# Fitting a nanobody to a Bacillota protein-arginine (tyrosine) phosphatase

This site on the Bacillota protein-arginine (tyrosine) phosphatase posed a problem of mixed chemistry. Its loops carried aromatic and aliphatic side chains, which favor burial, alongside aspartates and backbone groups, which need polar partners when they lose water. Both the structures and the binding outcomes described here came from computation rather than measurement.

Target sequence: MNILFVCTGNTCRSPMAQALLEEVAKEKGLDIKVKSAGIFALDGQEASKNAIEVLKSEGIDLRDHRARIIYRDLLEEADLILTMGISHKRVLLSKFDFIQGKIYTLKEYAYGKEEDIDDPFGGDIQAYDKAKVEIKEALKEMVKQWK

Starting nanobody: QVQLVESGGGLVQPGGSLRLSCAASGFSFLTYRYYKMGWFRQAPGQGLEAVAAINGNDGRTYYADSVKGRFTISRDNSKNTLYLQMNSLRAEDTAVYYCAAALLRRGRIRTWSFYWGQGTLVTVSS

Predicted structure:
């Protein structure tokens, strides 16, 4: 099962979501492959300093993350596309008809509520920690439903 | 009321050059805190492809591998205009080119709003 997380820059929310789900998949022995990308990503850009820092408390080293621009083949290979916000979902649907039926916001997929994960970009470490917690809780709910 | 209006497309021979312009209104490159701008293209029968982008806050740029060394993204903050200089054009550069912007909005939560121009056709042909 191929899962793709999407945000704007692929330096904050979606790299954290990817890394957190990869850790859960390892712990639970789930046969999933996780990637992330951004609609306006700068290819090869590292994750933000604050994203790297908050993931340390999870035992996760995010320094190896490299930002990836979204493109058609990524969307085609994904079985499930999870966006960090509603605007990402709408943009992708407006440009790629074929993803209808496999794209959701993370909160929509986890809780049935089409909502955003608050973007910590430009914020302090507490804003990133809040985003991390929101993502982690949504991923726990999502994986729970997979049993 | 963010609007993006592209101009500068047309027919050009292989090896030629074009400069695309994107006049932005409804926000200011000088004063808006967090935004990104870029150029995307869609060739006939193909999906949308990112070509080049620039971060508003620090001026960092991105180029697709297929255009590196040939295309240059730039902006003129005083004219609120984004540019794409396209040199050494090839037939595979034929596409509709879209100007796009992502603006970080602050409300109850922070969200990105995305805006697109109408597109300008670039045809590279002998």
């Amino acid at each position: 099962m191929n899962i793709l997380f999407v945000c704007t820059g692929n330096t904050c929310r979606s790299p954290m979501a990817q890394a957190l789900l990869e850790e859960v998949a390892k712990e639970k022995g789930l046969d999933i492959k996780v990637k992330s990308a951004g609609i306006f990503a700068l290819d090869g850009q590292e994750a933000s300093k604050n994203a790297i820092e908050v993931l340390k408390s999870e035992g996760i080293d995010l320094r190896d993350h490299r930002a990836r621009i979204i493109y058609r083949d990524l969307l085609e290979e994904a079985d499930l596309i999870l966006t960090m916000g509603i605007s990402h979902k709408r943009v992708l649907l407006s440009k790629f008809d074929f993803i209808q039926g496999k794209i959701y916001t993370l909160k929509e997929y986890a809780y049935g509520k089409e909502e955003d994960i608050d973007d910590p970009f430009g914020g302090d470490i507490q804003a990133y920690d809040k985003a991390k917690v929101e993502i982690k809780e949504a991923l726990k709910e999502m994986v729970k439903q997979w049993k | 009321q963010v609007q993006l209006v592209e101009s500068g497309g047309g027919l050009v021979q292989p090896g030629g050059s074009l400069r695309l312009s994107c006049a932005a209104s409804g926000f200011s490159f000088l004063t808006y805190r967090y935004y990104k701008m870029g150029w995307f293209r869609q060739a006939p029968g193909q999906g949308l492809e990112a070509v080049a982008a620039i971060n508003g806050n620090d001026g960092r740029t991105y180029y697709a591998d297929s255009v590196k060394g040939r295309f240059t993204i730039s902006r003129d903050n005083s004219k609120n205009t984004l540019y794409l200089q396209m040199n050494s054009l090839r037939a595979e550069d034929t596409a509709v080119y879209y100007c796009a912007a992502a603006l970080l909005r602050r409300g109850r939560i922070r969200t990105w709003s995305f805006y697109w121009g109408q597109g300008t056709l670039v045809t590279v042909s002998s």

Residues are numbered sequentially along each chain, without an antibody numbering scheme. Of the nanobody's three binding loops, CDR1 to CDR3, the third supplied much of the starting interface, reaching from target Phe40 to the acidic loop bearing Asp116, Asp118 and Asp119. Each round was compared with the parent sequence, the best design up to that point.

## Round 1: Y62R and F114E

Together, Y62R and F114E were predicted to be severely damaging. CDR2 Tyr62 had rested against target Leu42, Asp43 and Ile69, and CDR3 Phe114 among target Thr8, Ile39, Phe40, Ser87, His88 and Val91. No reliable complex emerged, plausibly because both edits brought charges to largely nonpolar contacts.

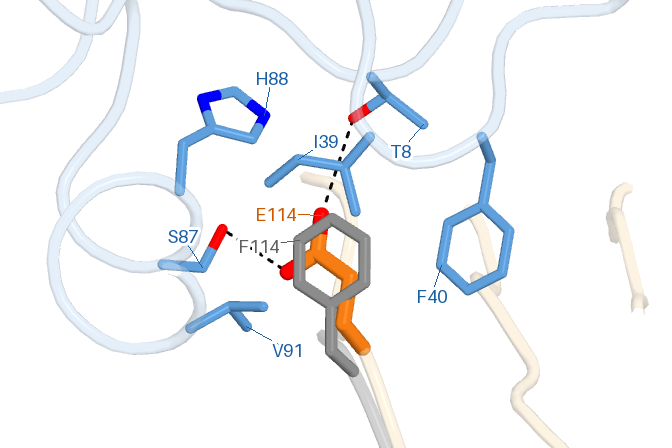
F114E is shown with the old side chain gray, the new one orange, and target residues, including Ile39, Phe40 and Val91, blue. Here and below, any dashes link polar atoms that lie close in one sampled model; only those that persist from model to model count as bonds in the text.

## Round 2: R33K and R106T

R33K with R106T was expected to enhance affinity, and both entered the parent sequence. The first kept a positive charge in CDR1, while the second removed one from CDR3. Neither position engaged the target consistently before or after, so the contacts did not explain the gain.

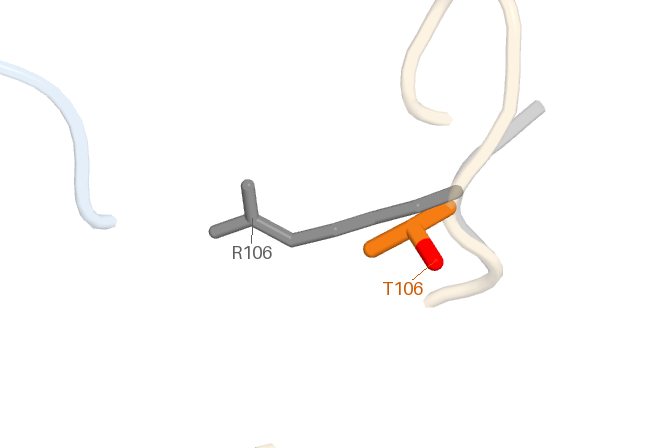
R106T is shown with no target residue near enough to draw.

## Round 3: A101I and I109V

The CDR3 edits A101I and I109V were predicted to be damaging. Position 101 only grazed target Phe40 with either side chain. Ile109 had lain against target Asp116 and Asp118, whereas the shorter valine just brushed Asp118. That loss may have contributed, as may the separation of binder Phe114 from target Thr8.

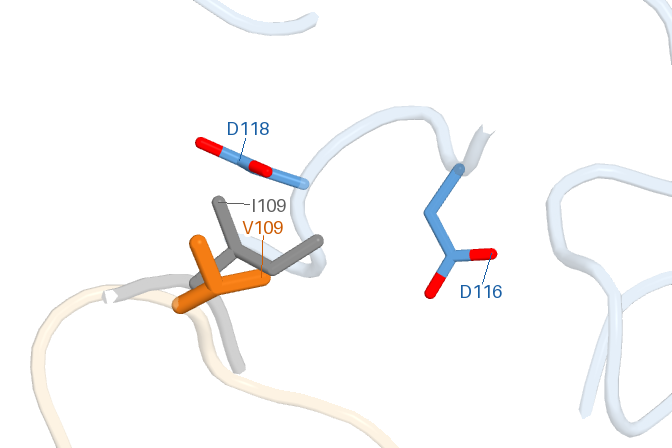
I109V is shown beside target Asp116 and Asp118.

## Round 4: Y34G and I109G

Combining Y34G and I109G was expected to reduce affinity sharply. The edits removed the CDR1 ring that met target Phe121 and the CDR3 side chain lying along the acidic loop, leaving the nanobody's placement uncertain. Lost packing and the backbone freedom of glycine were both plausible causes.

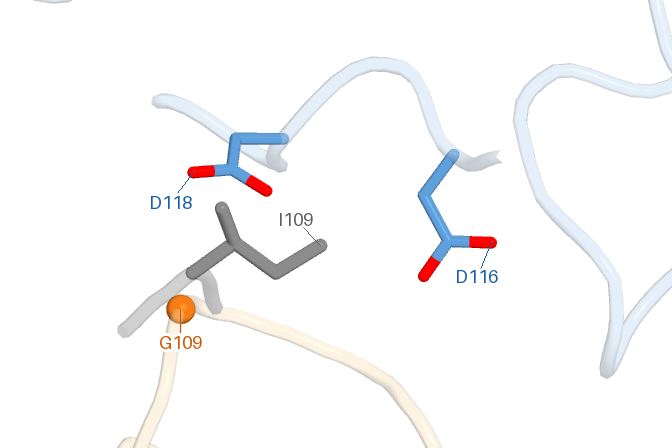
I109G is shown with target Asp116 and Asp118.

## Round 5: A102S and F114W

A102S and F114W were predicted to be highly damaging. Both original CDR3 residues had touched target Phe40, and the variant could not be placed with confidence. Serine added polarity beside that ring, and tryptophan may have been too large for the space Phe114 occupied.

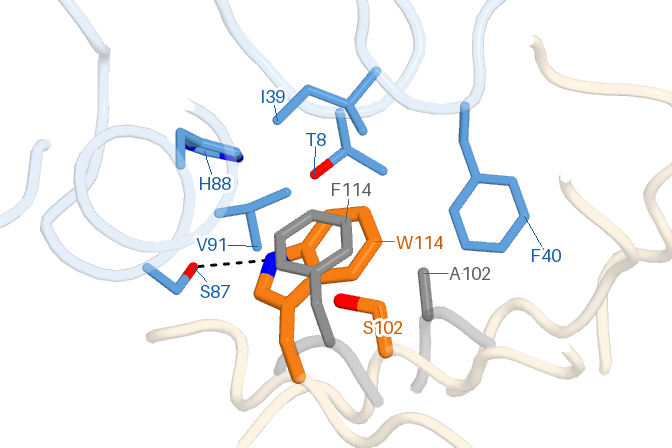
F114W and A102S appear with target residues including Phe40 and His88.

## Round 6: A102Y and F114G

At the same positions, A102Y and F114G were expected to reduce affinity greatly. No dependable binding arrangement was found. Glycine presumably vacated the space between target Phe40 and Val91, while tyrosine may have crowded Phe40, but their effects could not be separated.

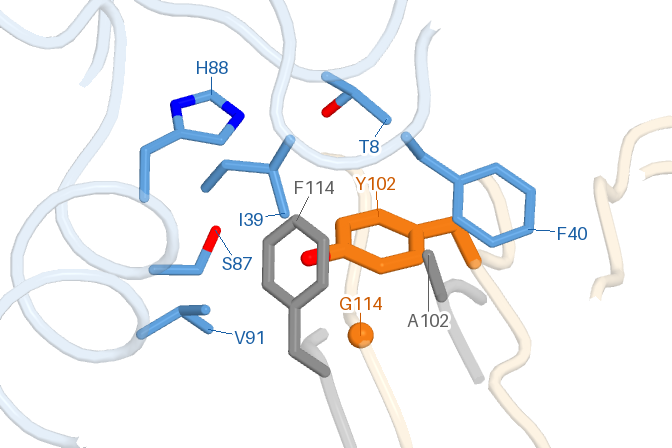
F114G and A102Y appear with target residues including Phe40 and Val91.

## Round 7: T61A and L104I

The pair T61A and L104I was predicted to be damaging. In CDR3, Leu104 had skimmed target Asp119 and Phe121, and isoleucine settled more firmly on Phe121. In CDR2, however, position 61 lost its faint contact with target Leu42, and binder Arg60 left target Gln45. These losses perhaps outweighed the closer packing.

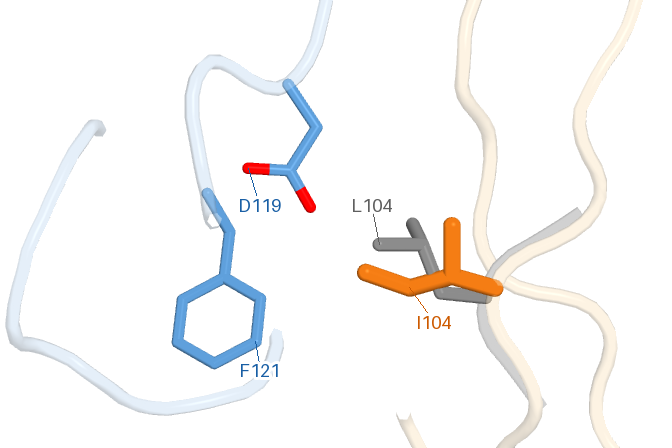
L104I is shown near target Asp119 and Phe121.

## Round 8: K36L

K36L was predicted to be tolerated, with no clear gain, and was not kept. CDR1 Lys36 had contacted target Thr8 and Phe40, whereas leucine reached only Phe40. The charge therefore seemed dispensable, with lysine probably serving through its hydrocarbon stem.

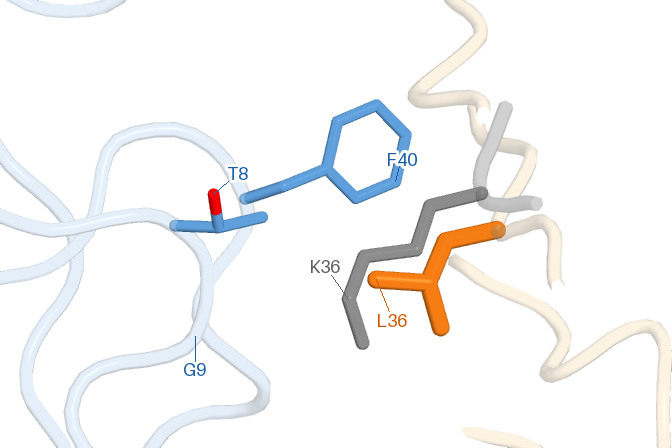
K36L is shown with target Thr8, Gly9 and Phe40.

## Round 9: K36Y and A101I

K36Y with A101I was predicted to be advantageous, and both were carried forward. Tyr36 retained the contacts with target Thr8 and Phe40, while Ile101 remained at the margin of Phe40. Elsewhere, binder Leu104 closed onto target Phe121, and binder Ala100 lost its packing on target Phe40. Aromatic contact from Tyr36 offered a possible explanation, although neither edit was tested alone.

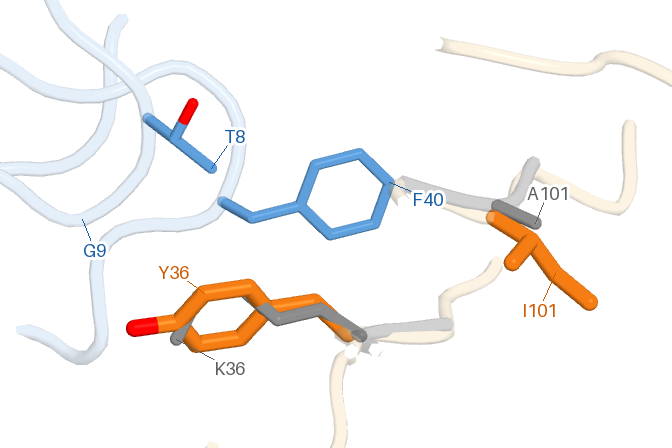
K36Y and A101I appear with target Thr8, Gly9 and Phe40.

## Round 10: R110T

On its own, R110T was expected to reduce affinity drastically. The main chain of CDR3 Arg110 had hydrogen-bonded to target Asp118 and the backbone of Asp119, and its side chain to the backbone of Phe121. Threonine gave no trustworthy complex. It was probably too short to reach Phe121, and its branching may have disturbed the main-chain pairing.

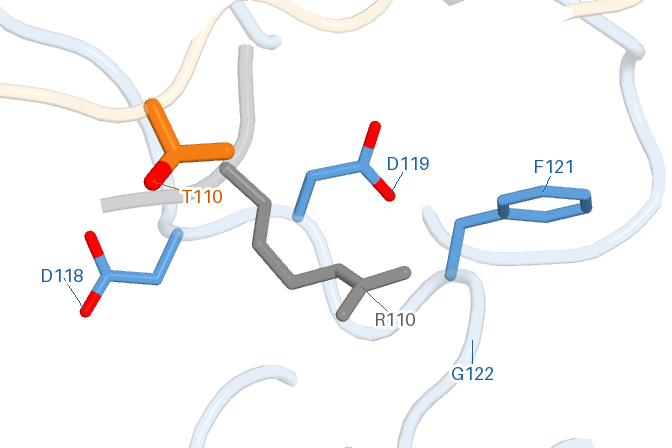
R110T is shown with target Asp118, Asp119, Phe121 and Gly122.

## Round 11: A53Y and W112L

A53Y and W112L were predicted to be severely damaging. CDR2 Ala53 had scarcely reached target Phe40 and Leu42. CDR3 Trp112 had packed against target Thr8 and hydrogen-bonded to Thr8, Asp119 and, through its own backbone, Ser87. Leucine lacks the indole's hydrogen-bond donor, and tyrosine added considerable bulk. Either change could explain why the binding mode became uncertain.

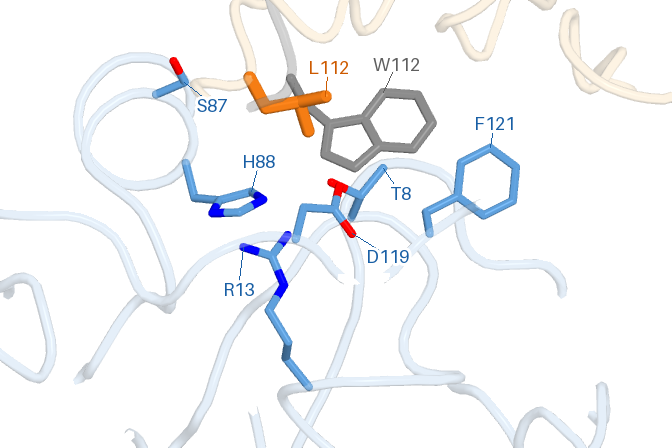
W112L appears among target residues including Thr8, Ser87 and Asp119.

## Round 12: T111N and W112Q

T111N combined with W112Q was expected to reduce affinity steeply. CDR3 Thr111 had leaned on target Asp116, and no convincing complex remained once it and its neighbor were replaced. Glutamine can donate hydrogen bonds, but may have been a poor substitute for the broad, rigid indole.

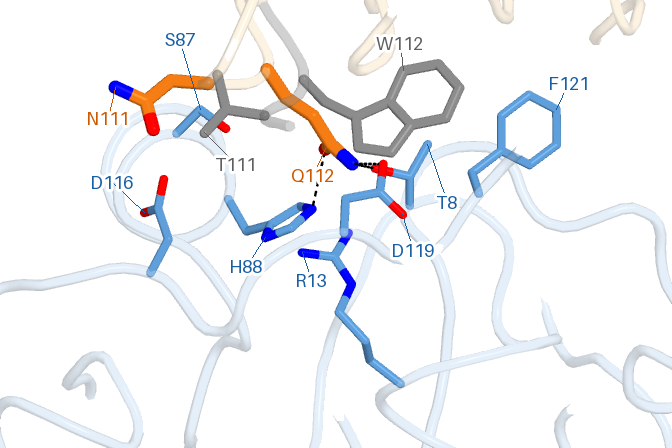
W112Q and T111N appear with target residues including Thr8, Asp116 and Asp119.

## Round 13: K33R and Y34N

In CDR1, K33R and Y34N were predicted to be damaging. The restored Arg33 still had no lasting target contact. Tyr34 had covered target Phe121 and Gly122, but asparagine met only Phe121, and the backbone bond between binder Arg110 and target Asp119 disappeared. The ring may have helped steady this part of the interface.

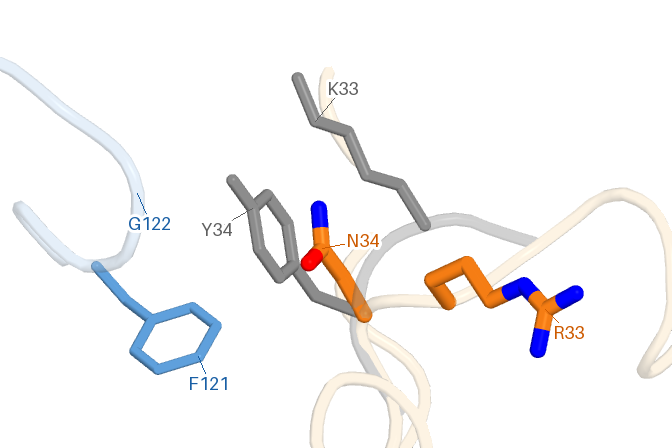
Y34N and K33R are shown with target Phe121 and Gly122.

## Round 14: A53L

A53L was expected to enhance affinity greatly, and it joined the parent sequence. Where alanine had hardly reached target Phe40 and Leu42, leucine nestled against both, apparently filling a hydrophobic gap. Binder Arg60 also gained contact with target Leu42, binder Ala100 returned to target Phe40, and binder Thr111 formed a hydrogen bond with target Asp116.

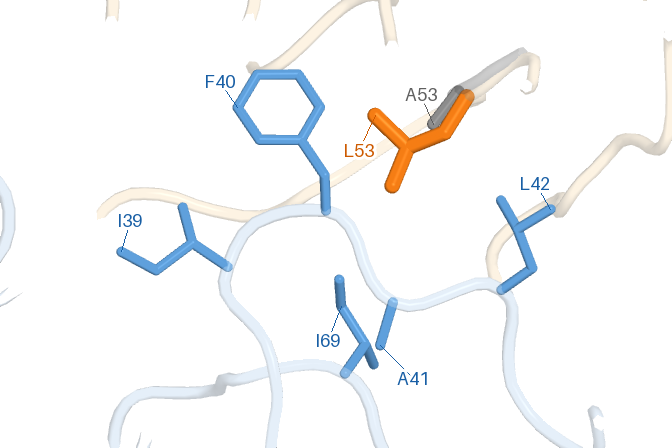
A53L appears among target residues including Phe40, Leu42 and Ile69.

## Round 15: I101V

I101V was predicted to be tolerated, without benefit, so isoleucine stayed. Both side chains made only glancing contact with target Phe40, which suggested why one carbon fewer mattered little.

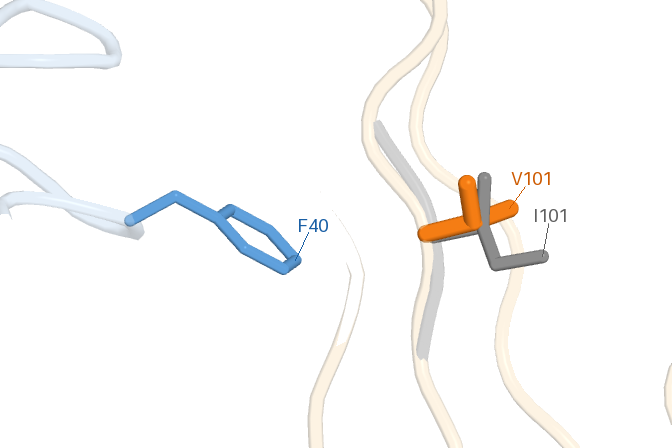
I101V is shown beside target Phe40.

## Round 16: N55Y and F114V

Pairing N55Y with F114V was predicted to be highly damaging. CDR2 Asn55 had only brushed target Leu42, whereas Phe114 had been well surrounded. The variant had no reliable placement. Valine probably could not fill the ring's space, though the larger residue at 55 may also have interfered.

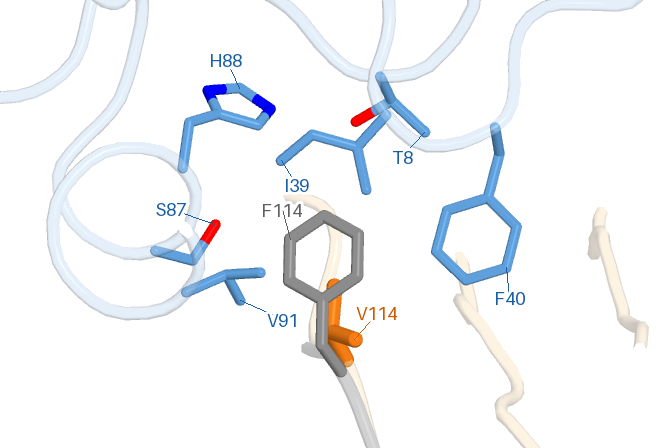
F114V appears among target residues including Ile39, Phe40 and Val91.

## Round 17: Y36M and L104R

Y36M and L104R were expected to leave affinity about unchanged, and were not adopted. Met36 kept target Phe40 but exchanged Thr8 for Leu42. Arg104 replaced packing on target Phe121 with a salt bridge to Asp119 and hydrogen bonds to the backbones of both. Binder Arg110 gained a salt bridge to target Asp118 but lost its bond to Phe121, and binder Trp112 lost its bond to target Thr8. Gains and losses appeared to cancel.

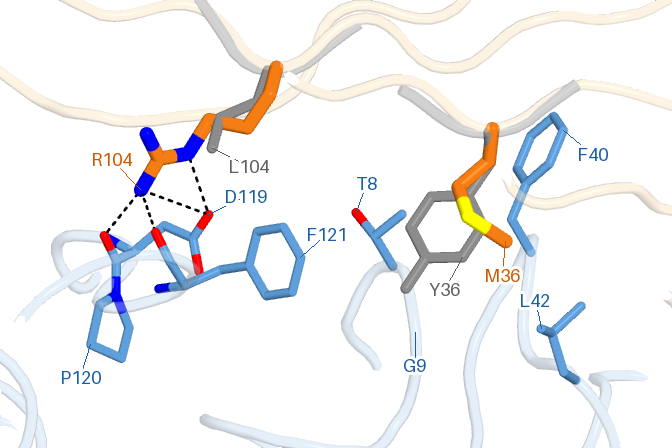
Y36M and L104R appear with target residues including Phe40, Asp119 and Phe121.

## Round 18: L104G and T111K

L104G with T111K was expected to reduce affinity severely. Position 104 gave up its packing on target Phe121 and position 111 its hydrogen bond to target Asp116, leaving both merely grazing Phe121. Binder Ile109 also left target Asp116 and Asp118, and binder Arg60 left target Leu42. New contacts, including binder Thr106 on target Phe121, apparently could not compensate, and the lysine found no acidic partner.

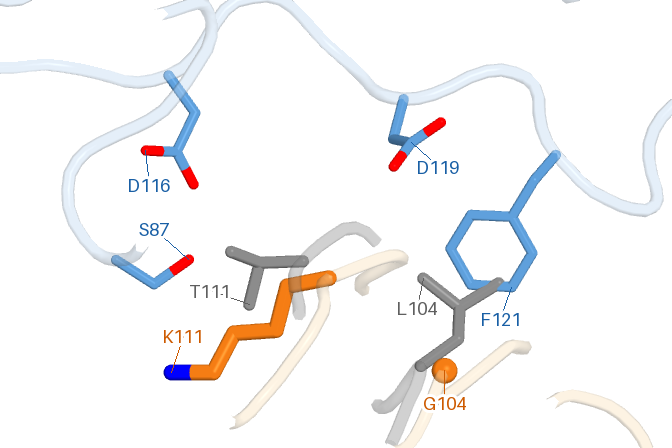
T111K and L104G appear with target Ser87, Asp116, Asp119 and Phe121.

## The resulting design

The best design came from round 14 and carried R33K, K36Y, A53L, A101I and R106T. Together these edits were expected to enhance affinity greatly over the start, and the interface was modelled with confidence.

Final sequence: QVQLVESGGGLVQPGGSLRLSCAASGFSFLTYKYYYMGWFRQAPGQGLEAVALINGNDGRTYYADSVKGRFTISRDNSKNTLYLQMNSLRAEDTAVYYCAIALLRTGRIRTWSFYWGQGTLVTVSS

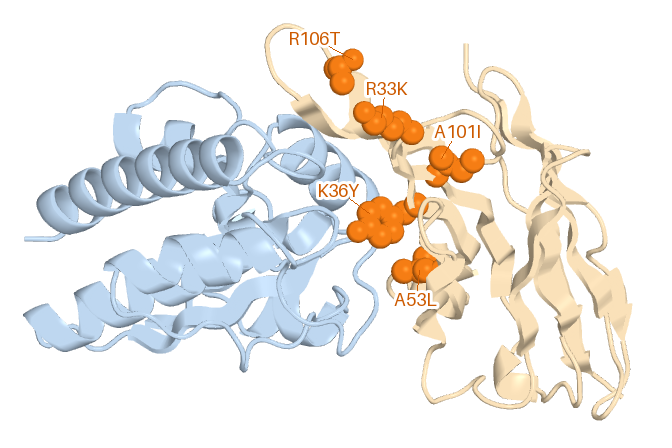
The final complex shows the target in pale blue and the nanobody in pale orange, with side chains that differ from the start as orange spheres.

## What the predictions favored

Around target Phe40 and Leu42, the predictions favored fitted hydrophobic packing. Leucine at binder position 53 gave the clearest gain, while position 36 accepted tyrosine or a sizeable aliphatic side chain. Binder Phe114 appeared to need its particular size and shape, although every replacement came with a second edit.

Along the target's acidic loop, they favored well-placed hydrogen bonds from binder Arg110, Thr111 and Trp112, flanked by packing from Tyr34, Leu104 and Ile109. Of these, only Arg110 was tested alone. Variants that added positive charge here brought no net benefit.

The predictions argued against replacing Arg110 with a short side chain and, with the caution due to paired edits, against glycine at packing positions, loss of the rings at 34 and 112, and a charged, smaller or larger residue at 114.